Mutating a nanobody against clostridial HPr

The nanobody covers an acidic stretch of β-sheet on the phosphocarrier protein HPr from Clostridia, along with neighbouring loops and part of a helix. All structures and binding changes here come from computer prediction rather than laboratory measurement.

Target sequence: MKNLEIELTNETGLHARPASLFIREASKYTSDIVVVKDGTEYNGKSIMGILSMGATKGDKLNIKIDGSDEEEAYEGLKNLFENEIK

Starting nanobody: QVQLVESGGGVVQPGRSLRLSCAASGSISSLVRMGWYRQAPGKQRELVASINVADGAANYADSVKGRFTISRDNSKNTMYLQMNSLKPEDTAVYYCYARATDPDAPLGSIFIRYWGQGTQVTVSS

A model of the two together, with the target as the first chain:
């Protein structure tokens, strides 16, 4: 199991375009991807899950990644937040 | 909407083995992870092992690595915990656990957790 801790620094947070990028990346993997915000476990492979959590600039997320490809998923999502969601 | 029923607990001597079973029924297509927690008297419930439903990847607590093996039979919707080289410290109530998509949430957006009733494992001479 991997834990990716992210603080959102972009102005729009996880709104429409960033949410689409997140889902496209997360859906590449067989690992389960759980985004924890304020104690709620959101499905990281559901566009409704990502949009409904209402994540904005300054929010802290814990992304739990667990499966056979968890290392690749961790690095892919980490790269997404560092390089594509700005 | 998922029901979990454990079986296989009992009293055994140190060094012996037990195999726990957890049968899942109901909305089983919503399952994403299953596992085992245990709770000893006076202690907090702790994770023992879990398995990813999609690819079968397993995780173990350090205290059970090399002694316990989690597996799942998809055709029977049953998860197993093979517990070898049992120690008195393994004495606890063992709970089956599952994470599934919440049927009341749209498009599988949120997960919820299900628990079994627990099965007692006692390791004593």
């Amino acid at each position: 199991m991997k834990n990716l801790e992210i603080e959102l620094t972009n102005e729009t947070g996880l709104h429409a375009r960033p949410a689409s990028l997140f889902i496209r990346e997360a859906s590449k993997y067989t690992s389960d991807i759980v985004v924890v915000k304020d104690g709620t476990e959101y499905n990281g492979k559901s566009i409704m899950g990502i949009l409904s959590m209402g994540a904005t600039k300054g929010d802290k997320l814990n992304i739990k990644i667990d499966g056979s490809d968890e290392e690749e998923a961790y690095e892919g999502l980490k790269n997404l937040f560092e390089n594509e969601i700005k | 909407q998922v029901q979990l029923v454990e079986s296989g607990g009992g009293v055994v001597q140190p060094g012996r083995s037990l195999r726990l079973s957890c049968a899942a029924s109901g909305s089983i297509s919503s399952l994403v992870r299953m596992g085992w927690y245990r709770q000893a008297p006076g202690k907090q419930r702790e994770l023992v092992a879990s398995i990813n439903v999609a690819d079968g990847a397993a995780n173990y607590a350090d205290s059970v690595k090399g002694r316990f093996t989690i597996s799942r039979d998809n055709s029977k919707n049953t998860m197993y915990l093979q517990m070898n080289s049992l120690k008195p410290e393994d004495t606890a109530v063992y709970y089956c656990y599952a994470r599934a998509t919440d049927p009341d949430a749209p498009l599988g957006s949120i997960f919820i957790r299900y628990w079994g009733q627990g099965t007692q494992v006692t390791v004593s001479s």

Numbering runs sequentially along each chain, without an antibody numbering scheme. The binder's CDR1 and CDR2 loops sit near the target's Asp32 and Asp66, while CDR3 follows the strand from Thr40 to Asn43 and reaches the helix at Met48. Each variant is compared with the parent sequence, meaning the best design so far.

R99D+F111H is expected to weaken the complex greatly. In the parent, CDR3's Arg99 forms salt bridges with the target's Asp32 and Glu41, and Phe111 packs against Val34, Tyr42 and Asn43. The variant has no reliable pose. Placing an acid among acids and making the ring more polar could each be responsible.

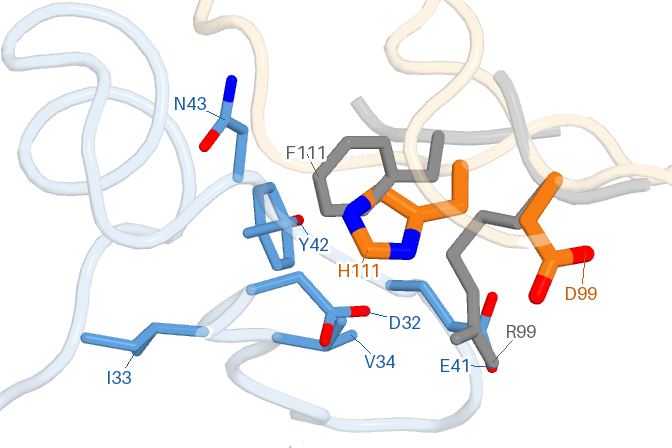
R99D+F111H laid onto the earlier pose, with old side chains in gray, new ones in orange and target residues, including Asp32, Val34 and Glu41, in blue. In every panel, a dashed line is a polar contact in that particular model; the text goes by what most predictions agree on, which may be fewer bonds.

Applied to the parent sequence, P106L+S109R disfavors binding in the prediction. Both original CDR3 residues rest on the target's Met48, and the variant cannot be placed with confidence. Losing proline's rigidity or crowding Met48 with a long, charged arginine may explain this.

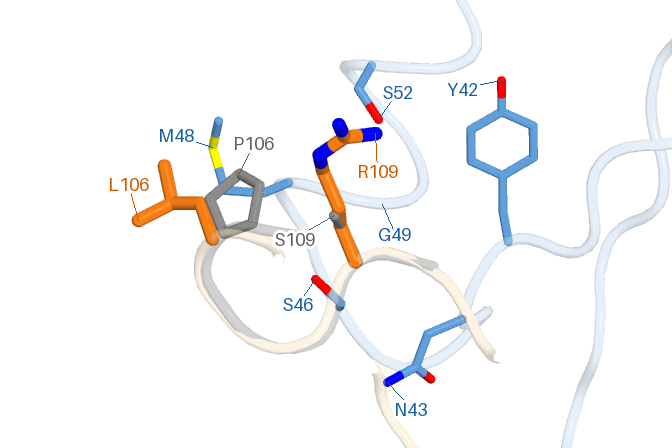
P106L+S109R near the target's Asn43 and Met48.

By the model's reckoning, S109Y+F111T is a far weaker binder than the parent. The binder's Ser109 and Phe111 make backbone hydrogen bonds with the target's Asn43 and Glu41, as paired β-strands do. No dependable pose emerges, perhaps because tyrosine overfills one site or threonine underfills the other.

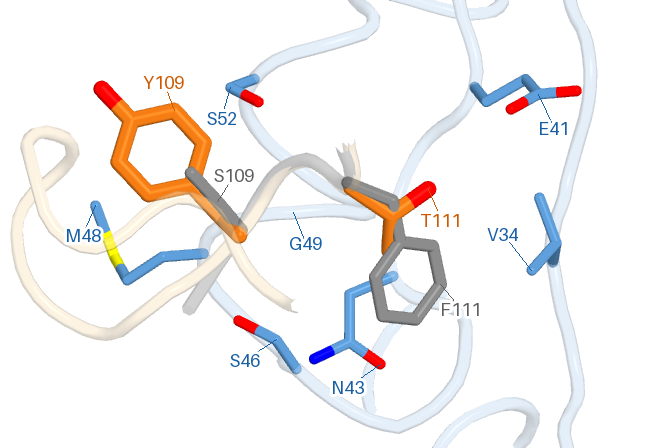
S109Y+F111T with the target's Val34, Glu41, Asn43 and Met48.

Bearing L107G+S109A, the binder is predicted to bind more strongly. Gly107 gives up leucine's packing on the target's Met48 but keeps the backbone hydrogen bond to Ser46. Ala109 retains serine's contacts with Asn43 and Met48. Alanine may suit the nonpolar methionine, or glycine may relax the loop, but their effects cannot be separated. This becomes the parent sequence.

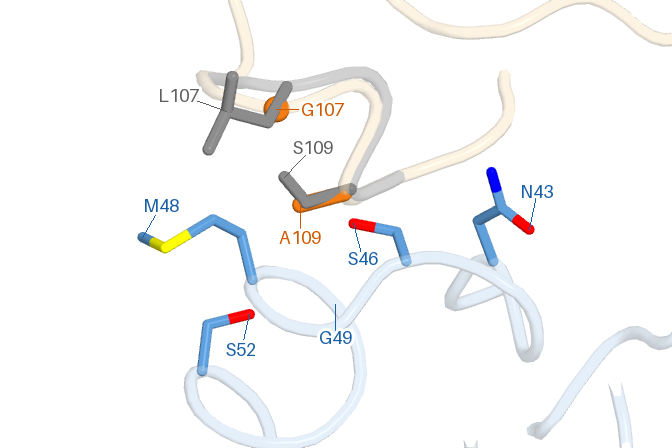
L107G+S109A beside the target's Asn43, Ser46 and Met48.

For variant G107W+G108L, predicted affinity falls sharply. The glycines' backbone hydrogen bonds to the target's Ser46 and Asn43 vanish, and the replacements only graze Met48 and Ser52. The binder's Arg99 also loses hold of Val34 and Glu41, suggesting that the added bulk displaces the loop.

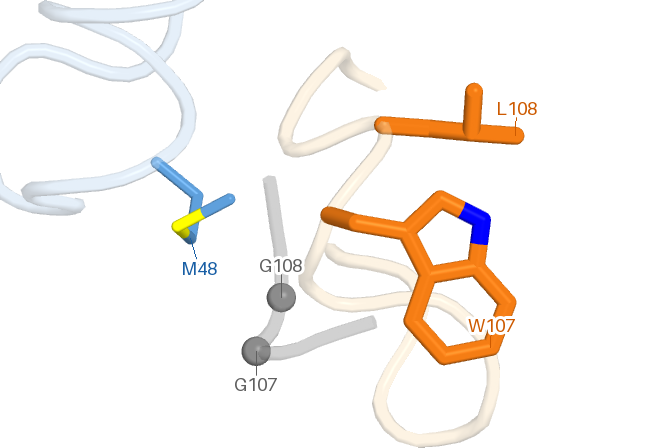
G107W+G108L near the target's Met48, with the old binder laid onto the new pose.

The computed result for G108H is essentially unaltered binding. Histidine keeps glycine's backbone hydrogen bond to the target's Asn43 and adds nothing, so this position appears to tolerate a side chain. The parent keeps Gly108.

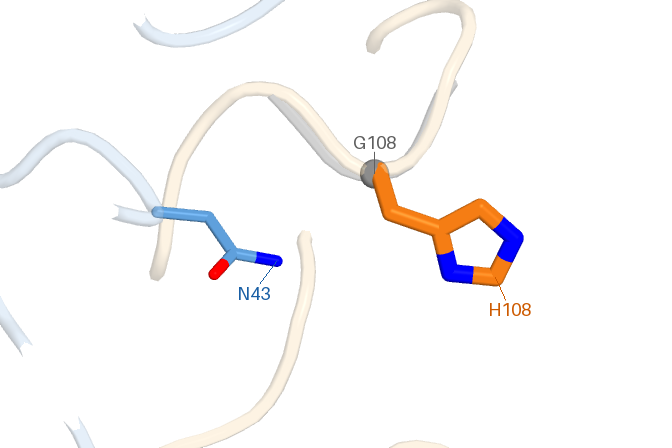
G108H next to the target's Asn43.

R33K+G107D is expected to weaken the complex substantially. In CDR1, Lys33 preserves arginine's salt bridges with the target's Asp32 and Asp66, but not its hydrogen bond to the Asp66 backbone. Asp107 loses the bond to Ser46, and CDR2 sheds contacts with Thr30, Asp66 and Gly67, despite a new bond from the binder's Ser50 to Asp66. Either mutation could drive the loss.

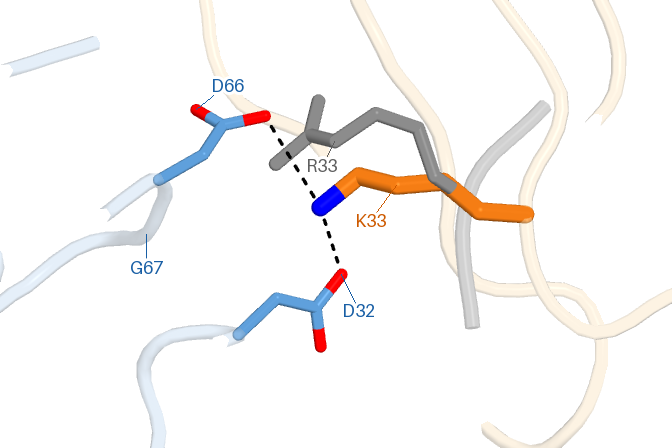
R33K with the target's Asp32, Asp66 and Gly67.

Introduced into the parent, R99Y+R113N is predicted to disfavor binding. Tyr99 still packs on the target's Val34 and hydrogen-bonds to Glu41, but the salt bridges from position 99 are gone. Asn113, replacing a CDR3 arginine paired with Glu41, finds no stable partner. The remaining polar contact seemingly fails to compensate.

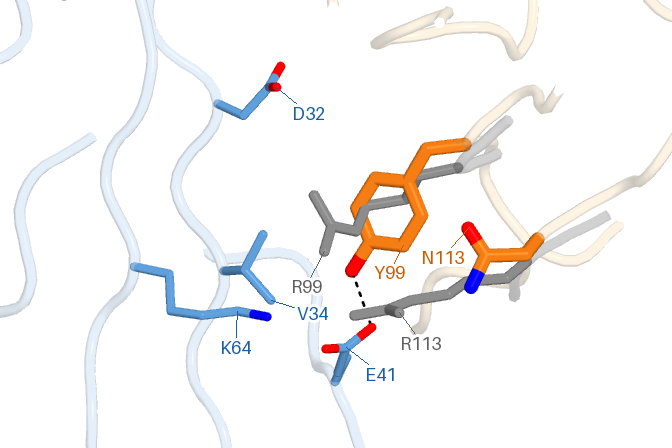
R99Y+R113N among the target's Asp32, Val34, Glu41 and Lys64.

The model rates D55R+F111L a much weaker binder than the parent. Asp55 in CDR2 had hydrogen-bonded to the target's Thr30 and Ser68, while Phe111 lay across the sheet. No convincing pose remains. Leucine is hydrophobic but lacks the broad, flat ring, which may matter, although Arg55 could also contribute.

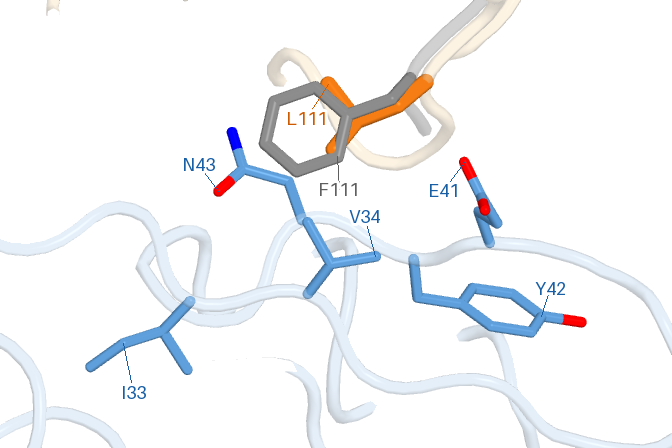
F111L by the target's Val34, Glu41, Tyr42 and Asn43.

With D55R+R113S, the binder is expected to bind more strongly. Arg55 only brushes the target's Thr30, and Ser113 trades the salt bridge with Glu41 for a hydrogen bond. The gain may come from relieving repulsion, since the binder's Asp55 sat near the target's Asp69, and Arg113 near its Lys64. CDR2 also rearranges, with Ser50 and Asn59 gaining contacts at Asp66 and Gly67 as Asn52 loses them. This becomes the parent sequence, and its tolerance of Arg55 points to F111L as the likelier problem in the previous variant.

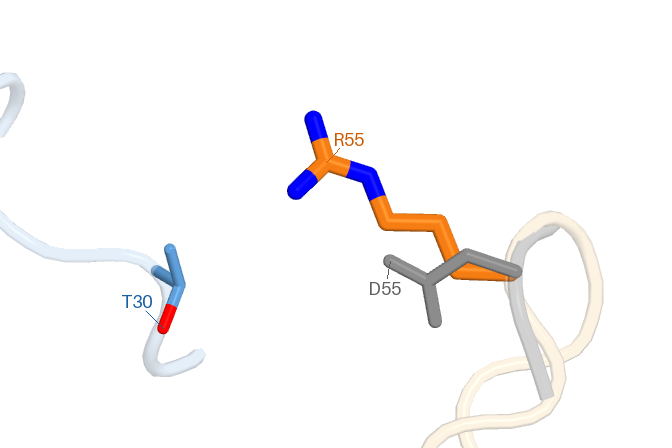
D55R near the target's Thr30, with the old binder laid onto the new pose.

In variant R33H+S113H, modelled affinity drops steeply. The binder's Arg33 had paired with Asp32 and Asp66, and Ser113 with Glu41, but the pose is now uncertain. Histidine, shorter than arginine and mostly uncharged, probably cannot serve those aspartates, though His113 may share the blame.

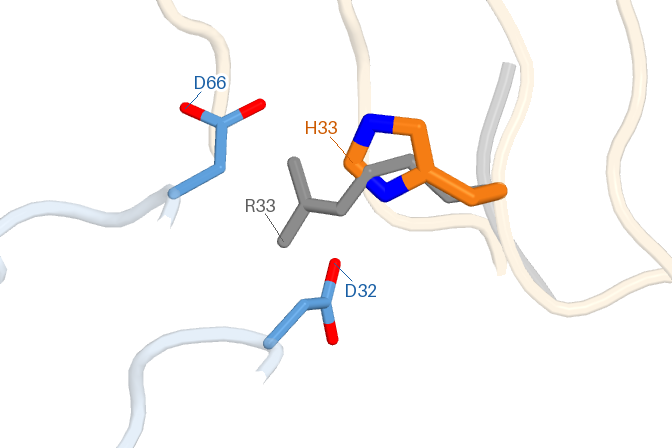
R33H facing the target's Asp32 and Asp66.

Computation gives P106M+I110N much weaker binding. The parent's Pro106 packs on the target's Met48, and Ile110 on Thr40 and Tyr42. The variant has no trustworthy placement, plausibly because the loop becomes more flexible or a polar amide replaces nonpolar packing.

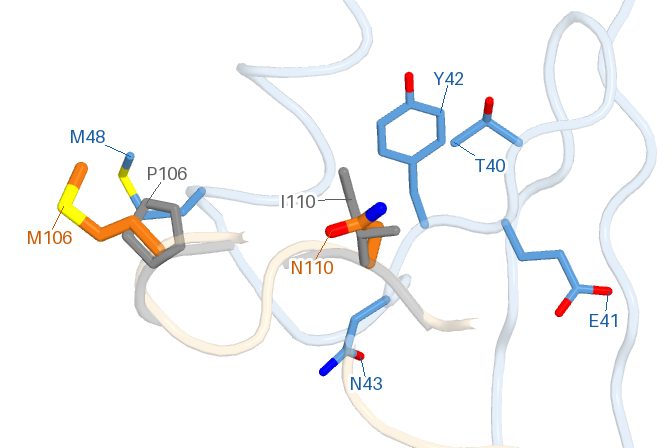
P106M+I110N with the target's Thr40, Tyr42 and Met48.

I110G is expected to weaken the complex severely. This lone mutation removes the side chain lying on the target's Thr40 and Tyr42, and no reliable pose survives. Isoleucine likely supplies both packing and a preference for an extended backbone.

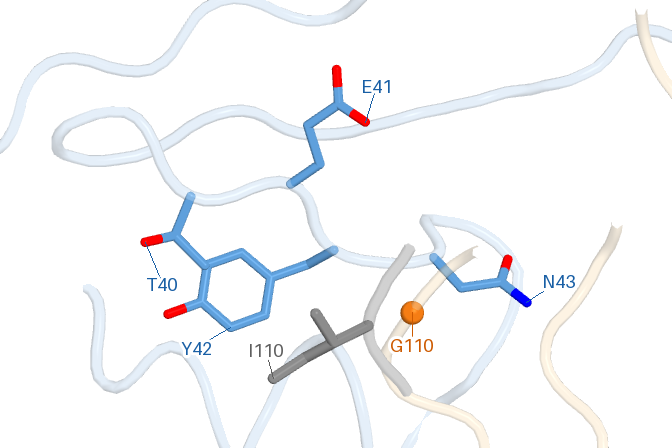
I110G alongside the target's Thr40 and Tyr42.

Applied to the parent, R33H+I110Y strongly disfavors binding in the model, which cannot settle on a pose. Histidine again replaces the arginine serving the target's Asp32 and Asp66, while tyrosine may be too bulky against Tyr42. Their contributions are unresolved.

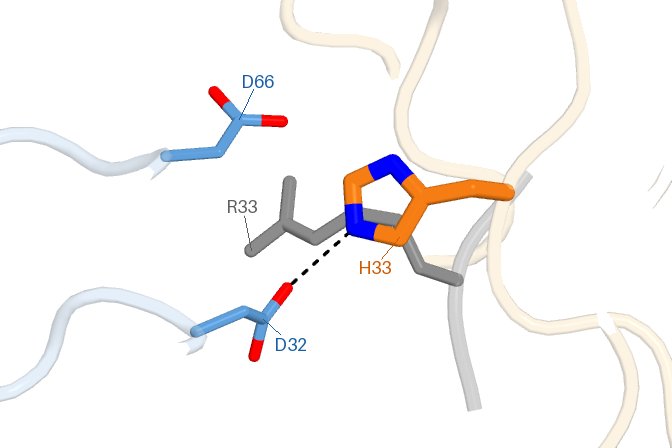
R33H beside the target's Asp32 and Asp66.

By the model's estimate, S113M is a weaker binder than the parent. Serine's hydrogen bond to the target's Glu41 gives way to a glancing contact from methionine. Although the binder's Arg33 regains its bond to the Asp66 backbone, a small hydroxyl group seems the better partner for Glu41.

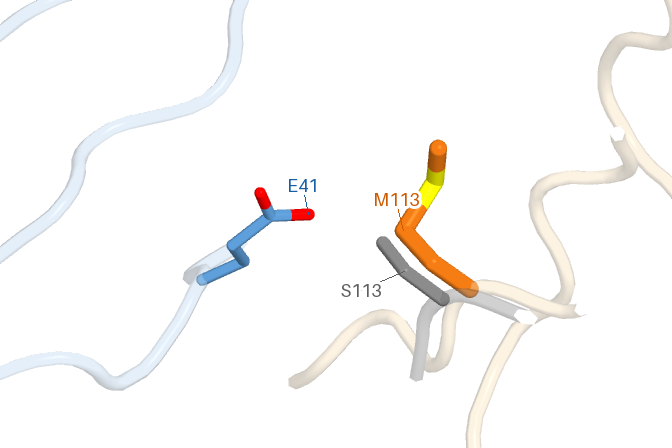
S113M next to the target's Glu41.

Carrying I110Q+F111K, the binder is predicted to bind far less strongly, and its placement is unclear. Polar, flexible side chains replace the hydrophobic pair covering the target's Val34 and Tyr42. Even on this acidic face, added positive charge appears not to replace that packing.

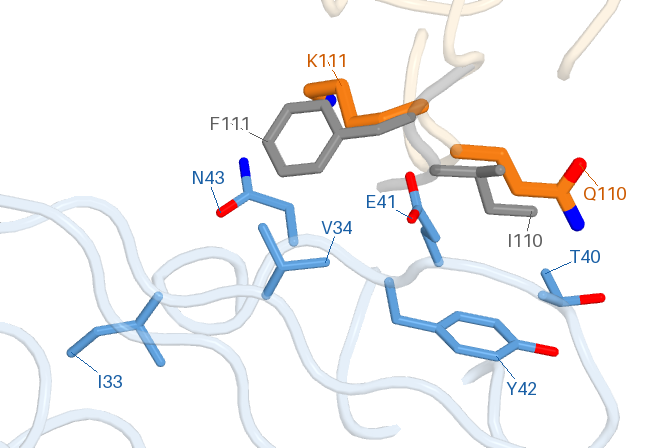
I110Q+F111K laid onto the earlier pose, near the target's Val34, Thr40 and Tyr42.

For variant S50K+I110L, predicted affinity decreases greatly, with no credible pose. The binder's Ser50 had hydrogen-bonded to the target's Asp66, where lysine may not fit. Leucine, branching farther from the backbone than isoleucine, may also sit poorly on Tyr42.

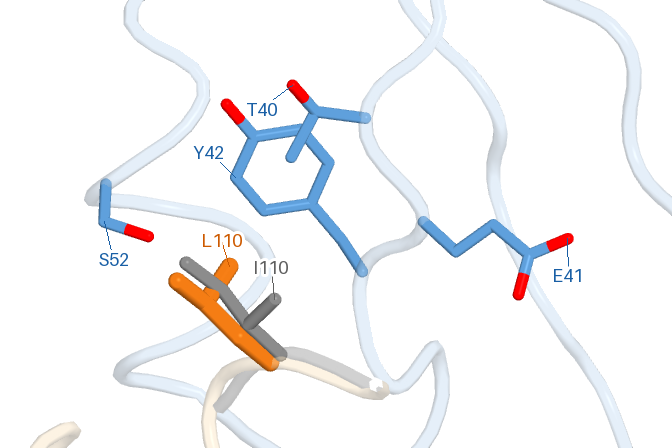
I110L with the target's Thr40, Glu41 and Tyr42.

The computed outcome for R99L is tighter binding. In this parent, Arg99 pairs with the target's Asp32 but no longer with Glu41. Leucine gives up that salt bridge and keeps the packing on Val34, while the binder's Arg33 regains its bond to the Asp66 backbone. A compact nonpolar residue probably suits Val34, consistent with the poorer variants containing aspartate or the bulkier tyrosine. This becomes the parent sequence.

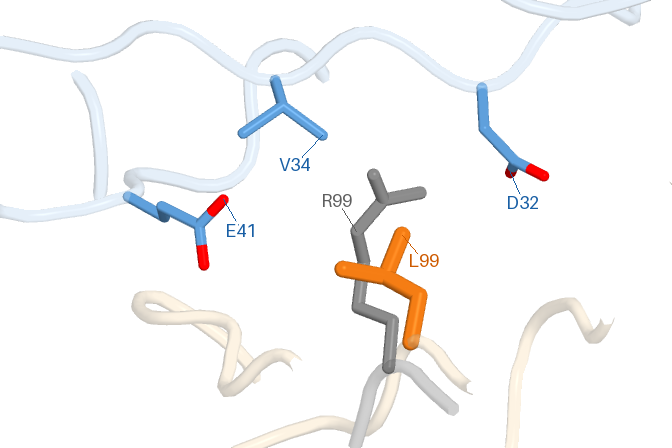
R99L among the target's Asp32, Val34 and Glu41.

A109S+I110P is expected to weaken the complex greatly. Ala109 had paired with the target's Asn43 backbone and Ile110 had packed on Tyr42, but no firm pose is found now. Serine made alanine's contacts in the starting design, so proline, which tends to disrupt strands, is the likelier cause.

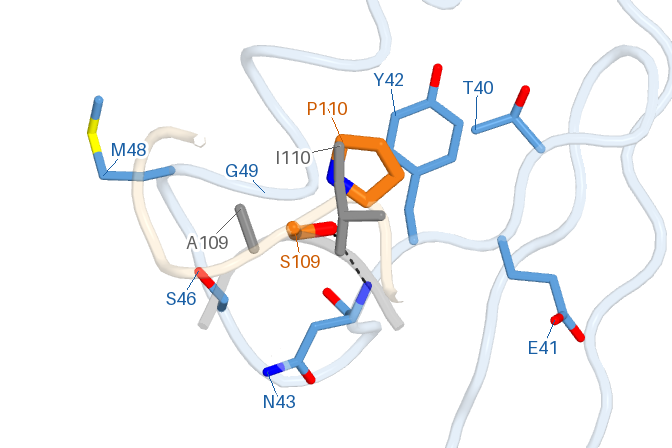
A109S+I110P near the target's Tyr42, Asn43 and Met48.

The best design combines D55R+R99L+L107G+S109A+R113S. It is predicted to bind far better than the starting nanobody, with a confidently modelled interface.

Final sequence: QVQLVESGGGVVQPGRSLRLSCAASGSISSLVRMGWYRQAPGKQRELVASINVARGAANYADSVKGRFTISRDNSKNTMYLQMNSLKPEDTAVYYCYALATDPDAPGGAIFISYWGQGTQVTVSS

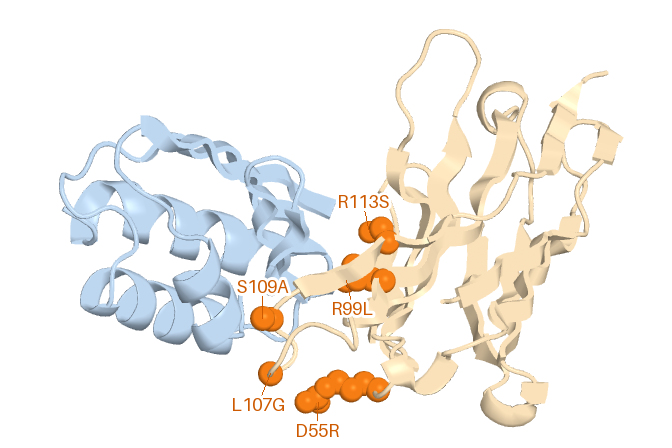
The final complex, with the target in pale blue, the binder in pale orange and side chains that differ from the start as orange spheres.

Against this target, the predictions favor a CDR3 whose backbone hydrogen-bonds to Glu41, Asn43 and Ser46. The binder's Ile110 should rest on Tyr42, with aromatic Phe111 and compact, nonpolar Leu99 covering Val34. Near the target's Met48, the favored loop has Pro106 and small residues at 107 and 109, while 108 accepts glycine or histidine. The target's acids are served by Arg33 at Asp32 and Asp66, by Ser50 and Asn59 at Asp66, and by a small hydrogen-bonding residue at 113 facing Glu41.

The predictions argue against replacing Ile110 and, less directly because they only changed alongside other residues, Arg33 or Phe111. They also caution against bulk at 107 or 109, methionine at 113, and like charges near the target's Asp69 or Lys64. Salt bridges are not automatically worth keeping, since at position 99 nonpolar packing is modelled to do better.